# Shaping a nanobody against a halobacterial output domain

The target is a halobacterial output domain-containing protein from Natrinema salaciae, or possibly one domain of it. Its binding site combines a strand edge with neighbouring helix and loop residues, many of them hydrophobic.

Target sequence: MGGGSMTDRNSSTAYDLLCDISDRERCDIVDLPPLYRTLDPDALDSLTESDGVRIDFSYLGYDVTVDSDEIRIEPSQPH

Starting nanobody: QVQLQESGGGLVQAGGSLRLSCAASGRTFRLYDIGWFRQAPGKEREFVATVFRNGTVKVYADFVKGRFTLSRDNAKNMVYLQMNSLKPEDTAVYYCGAIRNAYGNVPTLDYDYWGQGTQVTVSS

Co-folded model of the target and the binder:
């Protein structure tokens, strides 16, 4: 497979999310607030493996939407 | 333990909106994830949406397609389901349920406590 420790389709949804957000924040994943305080990473992975659900949540000032096809990340709108 | 009471159901025309409420009593409401399910005549109860106890994580069934929005107010022991763009196929009795830890099993019927249901009828 291509590259490092977390490759293509075998990476978890939770890990892919954290990678994307760490890039946006210009930091390493270990510097991010623990995802489990928002949502158990294993629960996120389990739910996205099931067809037929969509998960919405907020994490580190982003609005995150996840389903079986994609992870969508947008900065949260101010009030 | 937790006791649940739904309200807000009624008759509405297609394209209309309703807001369902799930009022909870009990000392540990804030420890439960709260889900909405529905059951039409002759069909099995099906998952609609769940909000986790932190109030920020929401899981929706695909058929919702952005039409329904969950919110949660732990200070008032309330969960709300805002239903917009209603269709006749949304006609059902809507139930709220409480589960200690939904984890990856949000769509299942393994919830610990259930309300009595509120009827939603959408006319064409």
């Amino acid at each position: 497979m291509g590259g490092g420790s977390m490759t293509d389709r075998n990476s978890s949804t939770a890990y892919d999310l954290l990678c994307d957000i760490s890039d946006r924040e210009r930091c390493d994943i270990v510097d991010l607030p623990p995802l489990y305080r928002t949502l158990d990473p294993d629960a996120l992975d389990s739910l996205t493996e099931s067809d037929g659900v969509r998960i919405d949540f907020s994490y580190l000032g982003y609005d995150v939407t996840v389903d079986s096809d994609e992870i969508r990340i947008e900065p949260s709108q101010p009030h | 333990q937790v006791q649940l009471q739904e309200s807000g159901g009624g008759l509405v025309q297609a394209g209309g909106s309703l807001r369902l409420s799930c009022a909870a009593s009990g000392r540990t409401f804030r420890l439960y994830d709260i889900g909405w399910f529905r059951q039409a005549p002759g069909k099995e109860r099906e998952f609609v949406a769940t909000v986790f106890r932190n109030g920020t994580v929401k899981v929706y069934a695909d058929f919702v397609k952005g039409r329904f929005t969950l919110s949660r107010d732990n200070a008032k022991n309330m969960v709300y389901l805002q239903m917009n763009s209603l269709k006749p196929e949304d006609t059902a009795v809507y139930y709220c349920g409480a589960i200690r830890n939904a984890y990856g099993n949000v769509p299942t019927l393994d919830y610990d406590y259930w309300g009595q249901g509120t009827q939603v009828t959408v006319s064409s």

All structures and outcomes here are computed, so experiments might show something different. Numbering is sequential along each chain, without an antibody scheme, and residues belong to the nanobody unless marked as the target's. Each mutant is built from and compared with the working design, the best so far.

## CDR2 and CDR3 along the strand and helices

Problem: What follows from T to V at position 56 in CDR2, with A to S at position 102 in CDR3?

Solution: Predicted affinity increases, and both substitutions enter the working design. T56 only grazes the target, whereas V56 packs against target F57 and S58. Replacing a hydroxyl with a methyl plausibly suits that aromatic neighbour. Position 102 makes no lasting contact, though its contribution cannot be excluded.

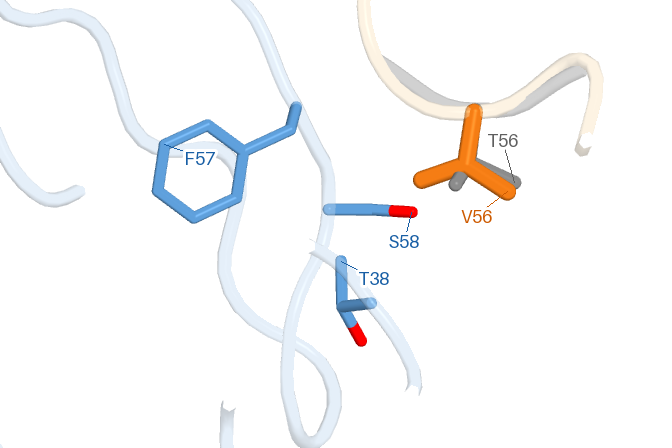
T to V at position 56 near target T38, F57 and S58, with the old side chain gray, the new orange and the target blue. Dashes in these pictures mark polar contacts in a single prediction; only those that persist from model to model count as bonds in the text.

Problem: How does F to Y at position 52 in CDR2 fare with V to I at position 106 in CDR3?

Solution: Predicted affinity is about level, so neither is kept. Position 52 still meets target L39, and position 106 target L47. The added hydroxyl and carbon seem tolerated.

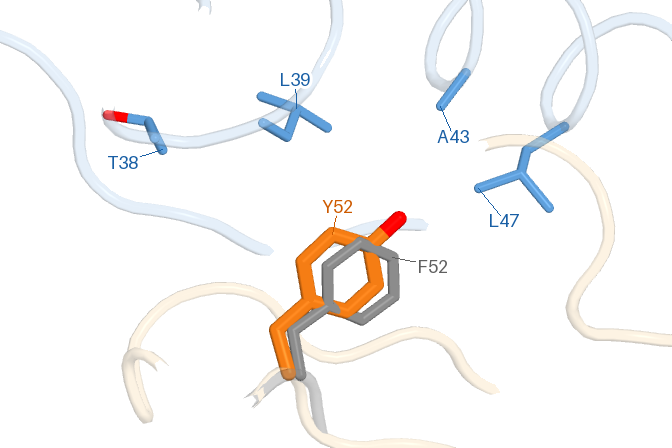
F to Y at position 52 near target L39 and L47.

Problem: What about V to S at position 59 in CDR2, with P to L at position 107 in CDR3?

Solution: This is a far poorer predicted binder. V59 normally rests against target V53 and I55, while P107 skims target V53. The mutant cannot be placed reliably, perhaps because small, polar serine covers this hydrophobic patch poorly.

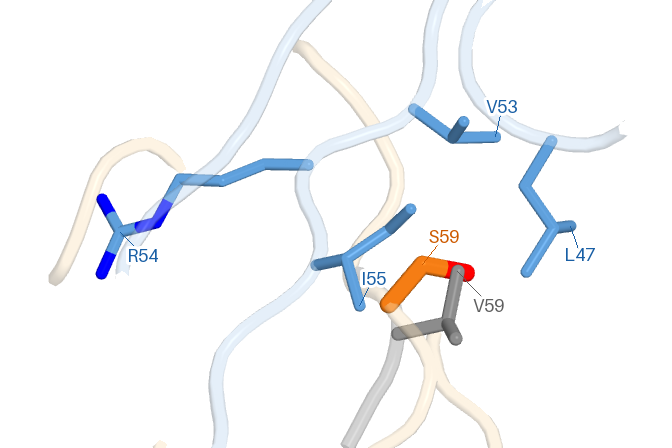
V to S at position 59, overlaid on the earlier pose near target V53 and I55.

Problem: Within CDR2, what do K to T at position 58 and V to K at position 59 do?

Solution: They are expected to reduce affinity sharply, and no dependable pose emerges. In the working design, K58 forms a backbone hydrogen bond with target D56. Threonine could keep that bond, so placing a charge against target V53 and I55 is the likelier problem.

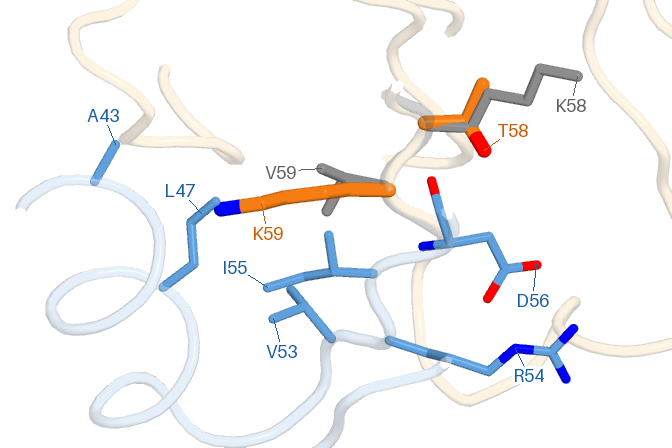
K to T at position 58 and V to K at position 59, overlaid on the earlier pose near target I55 and D56.

Problem: What happens with V to W at both positions 57 and 59 in CDR2?

Solution: Predicted affinity decreases greatly, and the binding geometry becomes uncertain. V57 normally nestles among target T38, L39 and F57. Tryptophan is also hydrophobic, but probably too large for one or both valine sites.

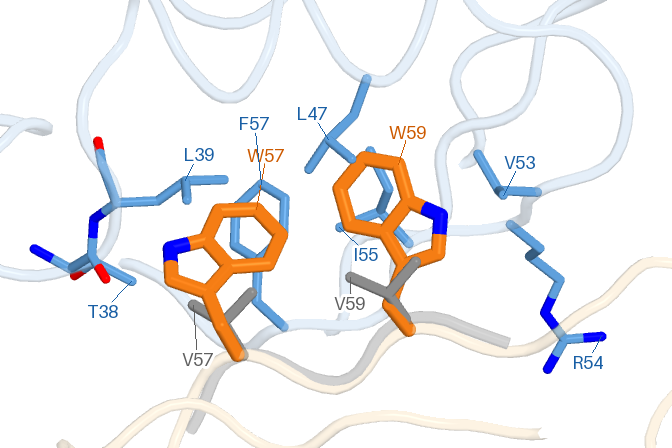
V to W at positions 57 and 59, overlaid on the earlier pose near target L39, I55 and F57.

Problem: How does F to Y at position 52 combine with V to H at position 59?

Solution: The pair is predicted to weaken binding severely, leaving no trustworthy pose. Since an earlier mutant tolerates Y52, suspicion falls on polar histidine facing target V53 and I55.

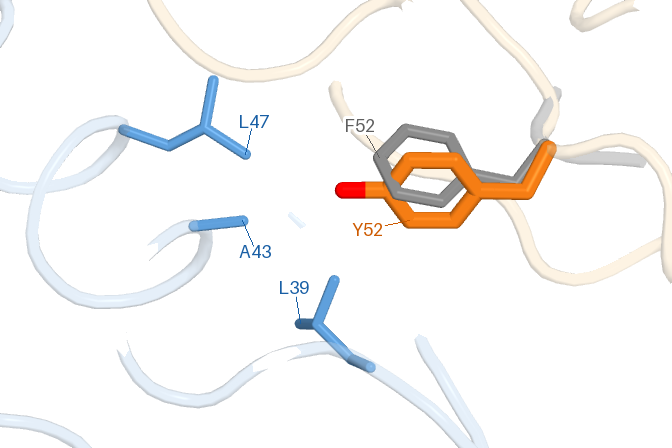
F to Y at position 52, overlaid on the earlier pose near target L39, A43 and L47.

Problem: What results from V to P at position 59, with G to L at position 104 in CDR3?

Solution: Predicted affinity drops steeply, with no reliable placement. Proline may distort the backbone pairing with the target's strand, while leucine may crowd target A43 and S46, which G104 only brushes.

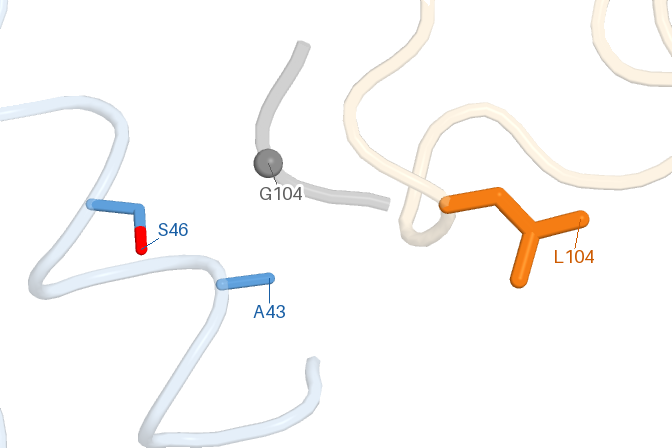
G to L at position 104, overlaid on the earlier pose near target A43 and S46.

## Around target L39, D40 and A43

Problem: In CDR3, what do Y to W at position 103 and G to S at position 104 bring?

Solution: Expected affinity hardly moves, and the working design stands. Y103 touches and hydrogen-bonds to target D40. W103 gives up that bond but spreads across target L39, D40 and A43, while S104 makes no stable contact. P107 gains target L47 as F52 loses target L39, so gains and losses may cancel.

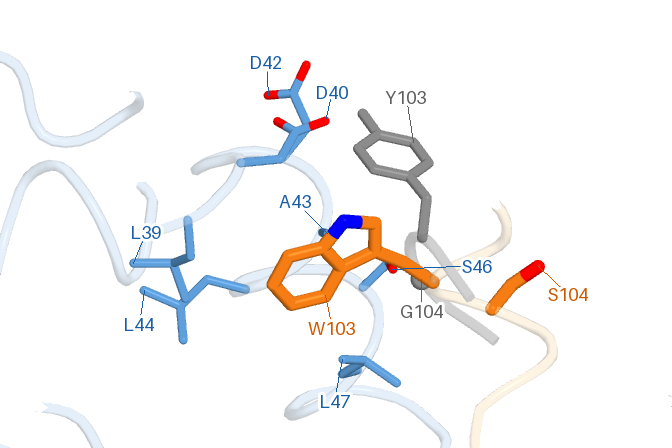
Y to W at position 103 and G to S at position 104 near target L39, D40 and A43.

Problem: What is the effect of F to N at position 52 with K to Q at position 58?

Solution: The mutant is a much poorer predicted binder, and its pose is unresolved. Glutamine could preserve the backbone bond to target D56, so losing the aromatic ring against target L39 is the more plausible cause.

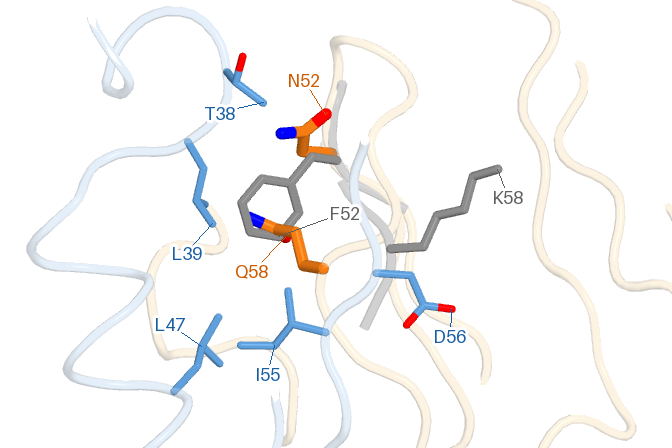
F to N at position 52 and K to Q at position 58, overlaid on the earlier pose near target L39 and D56.

Problem: What follows from Y to L at position 103 with P to I at position 107?

Solution: They are predicted to strengthen binding greatly, and both are kept. L103 loses tyrosine's hold on target D40 and merely grazes target A43. I107 lightly reaches target L47, S50 and V53, where proline skims only the last. Y60 also stops packing against target D56. These contacts do not explain the gain.

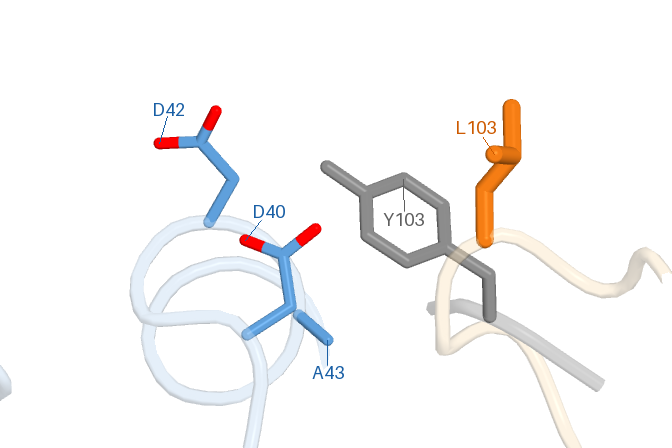
Y to L at position 103 near target D40, D42 and A43.

Problem: How does V to P at position 56 fare with G to F at position 104?

Solution: Predicted affinity decreases markedly. F104 packs against target D42, A43 and S46, where glycine offers little contact, but P56 loosens valine's grip on target F57 and S58. That loss, backbone strain or crowding by the ring could be responsible.

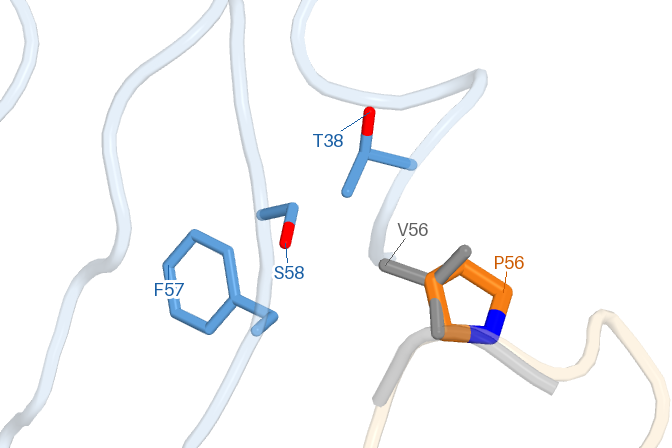
V to P at position 56 near target T38, F57 and S58.

## The periphery and the hydrophobic centre

Problem: What about D to N at position 33 in CDR1, with N to D at position 101 in CDR3?

Solution: The pair is expected to enhance affinity and joins the working design. Neither position steadily touches the target before or after, but I107 now packs against target V53. Moving the negative charge may adjust CDR3 indirectly.

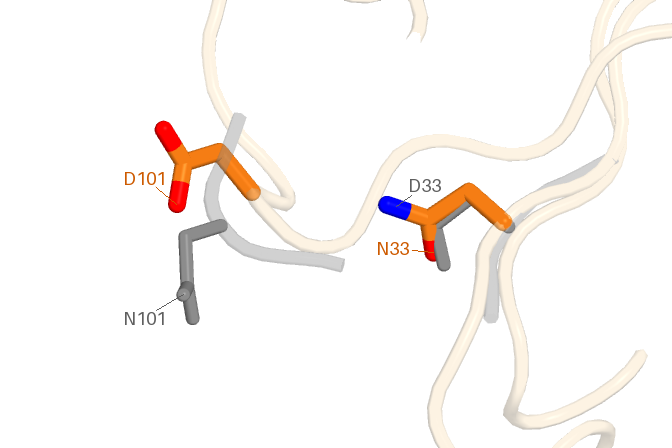
D to N at position 33 and N to D at position 101, with no target residue close enough to draw.

Problem: What do V to W at position 57 and L to W at position 103 do?

Solution: Predicted binding weakens greatly, with no credible pose. L103 only skims target D40 and A43, and an earlier mutant tolerates W103. Excess bulk at position 57, against target T38, L39 and F57, is therefore the stronger suspect.

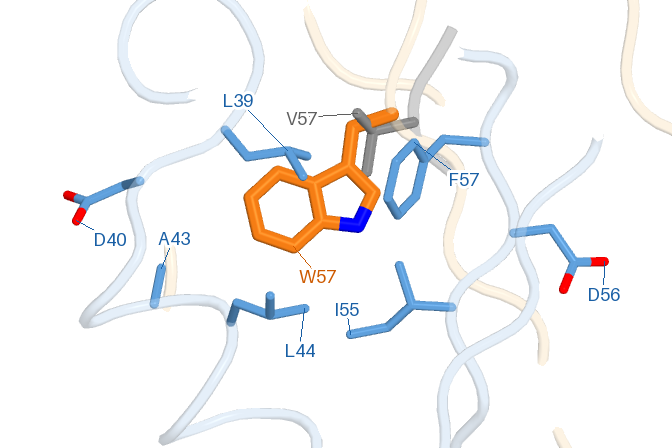
V to W at position 57 near target L39, I55 and F57.

Problem: How does F to Y at position 52 combine with V to L at position 57?

Solution: This is a poorer predicted binder. Y52 shifts from target L39 to target A43 and L47, and L57 trades target T38 for target I55. Despite new contacts elsewhere, V56 and V106 lose their packing, suggesting that even modest enlargement can unsettle the fit.

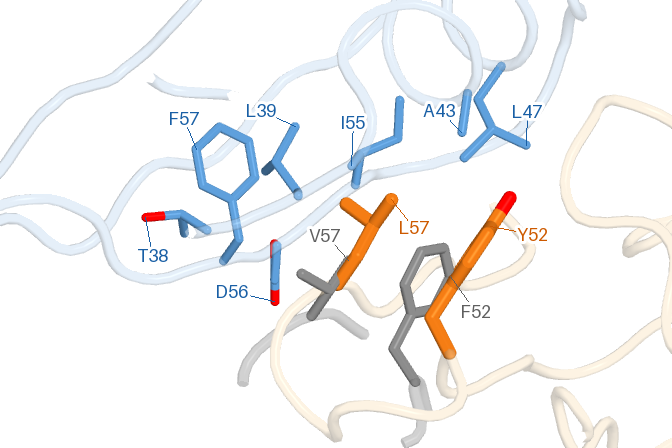
F to Y at position 52 and V to L at position 57 near target L39, L47 and I55.

Problem: In CDR3, what results from T to P at position 108 with D to L at position 110?

Solution: Predicted affinity decreases. Neither position holds the target in either form. V59 gains target L47 and L103 gains target A43, but V106 and I107 lose their packing on the target's L47 and V53 patch, perhaps through a change in loop shape.

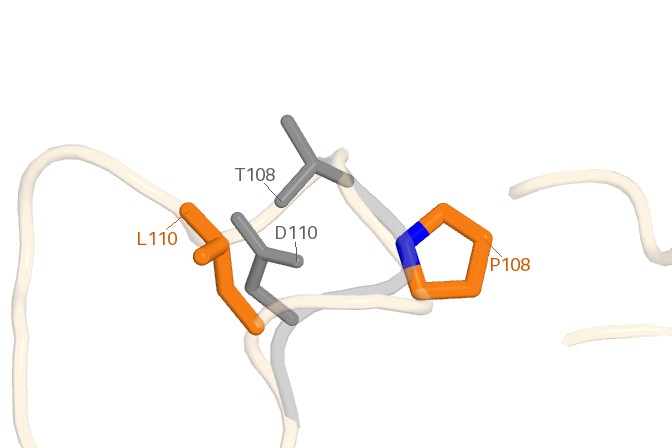
T to P at position 108 and D to L at position 110, with the old binder overlaid on the new pose and no target residue nearby.

Problem: What happens with G to S at position 104 and N to V at position 105?

Solution: Predicted affinity is essentially unchanged, so neither is adopted. S104 loses glycine's faint contacts, while V105, unlike asparagine, packs against target L47. L103 gains target A43, but I107 releases target L47 and V53, apparently an even trade.

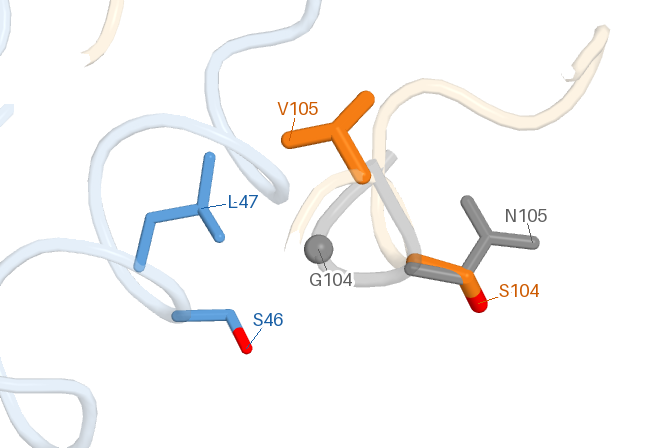
G to S at position 104 and N to V at position 105 near target S46 and L47.

Problem: What is the effect of V to F at position 56 with V to Y at position 57?

Solution: They are expected to reduce affinity heavily, and the mutant has no convincing placement. Both valines normally lie against target F57, where aromatic replacements probably lack room.

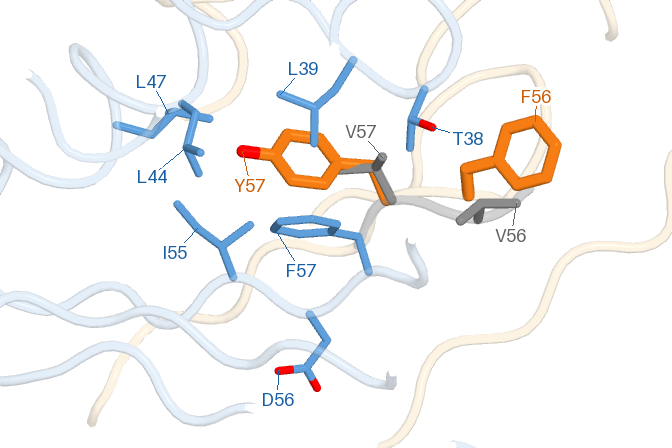
V to F at position 56 and V to Y at position 57 near target T38, L39 and F57.

## The whole interface

The best design, a far better predicted binder than the start, carries N33, V56, D101, S102, L103 and I107.

Final sequence: QVQLQESGGGLVQAGGSLRLSCAASGRTFRLYNIGWFRQAPGKEREFVATVFRNGVVKVYADFVKGRFTLSRDNAKNMVYLQMNSLKPEDTAVYYCGAIRDSLGNVITLDYDYWGQGTQVTVSS

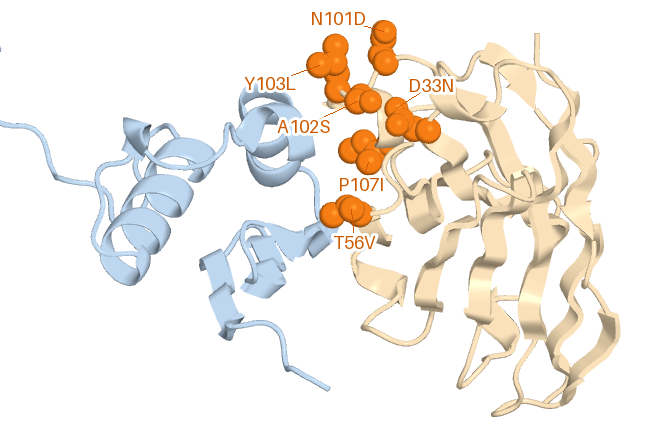
The final complex, with the target pale blue, the binder pale orange and side chains that differ from the start as orange spheres.

The predictions favor backbone pairing of K58, Y60 and D62 with target D56, R54 and G52, respectively, plus a hydrogen bond from N54 to the backbone of target T38. Around these bonds they favor compact, branched hydrophobic side chains: valines at 56, 57 and 59 along the target's strand, and V106 and I107 against target L47. Aromatic F52 covers target L39, while framework F47 joins I107 on target V53. Position 103 does not appear to need a hydrogen bond to target D40.

The predictions disfavor larger residues at 57, polar or bulky ones at 59, proline at 56 or 59, asparagine at 52, and possibly bulk at 56 or 104. Because the substitutions come in pairs, these single-position preferences remain inferences.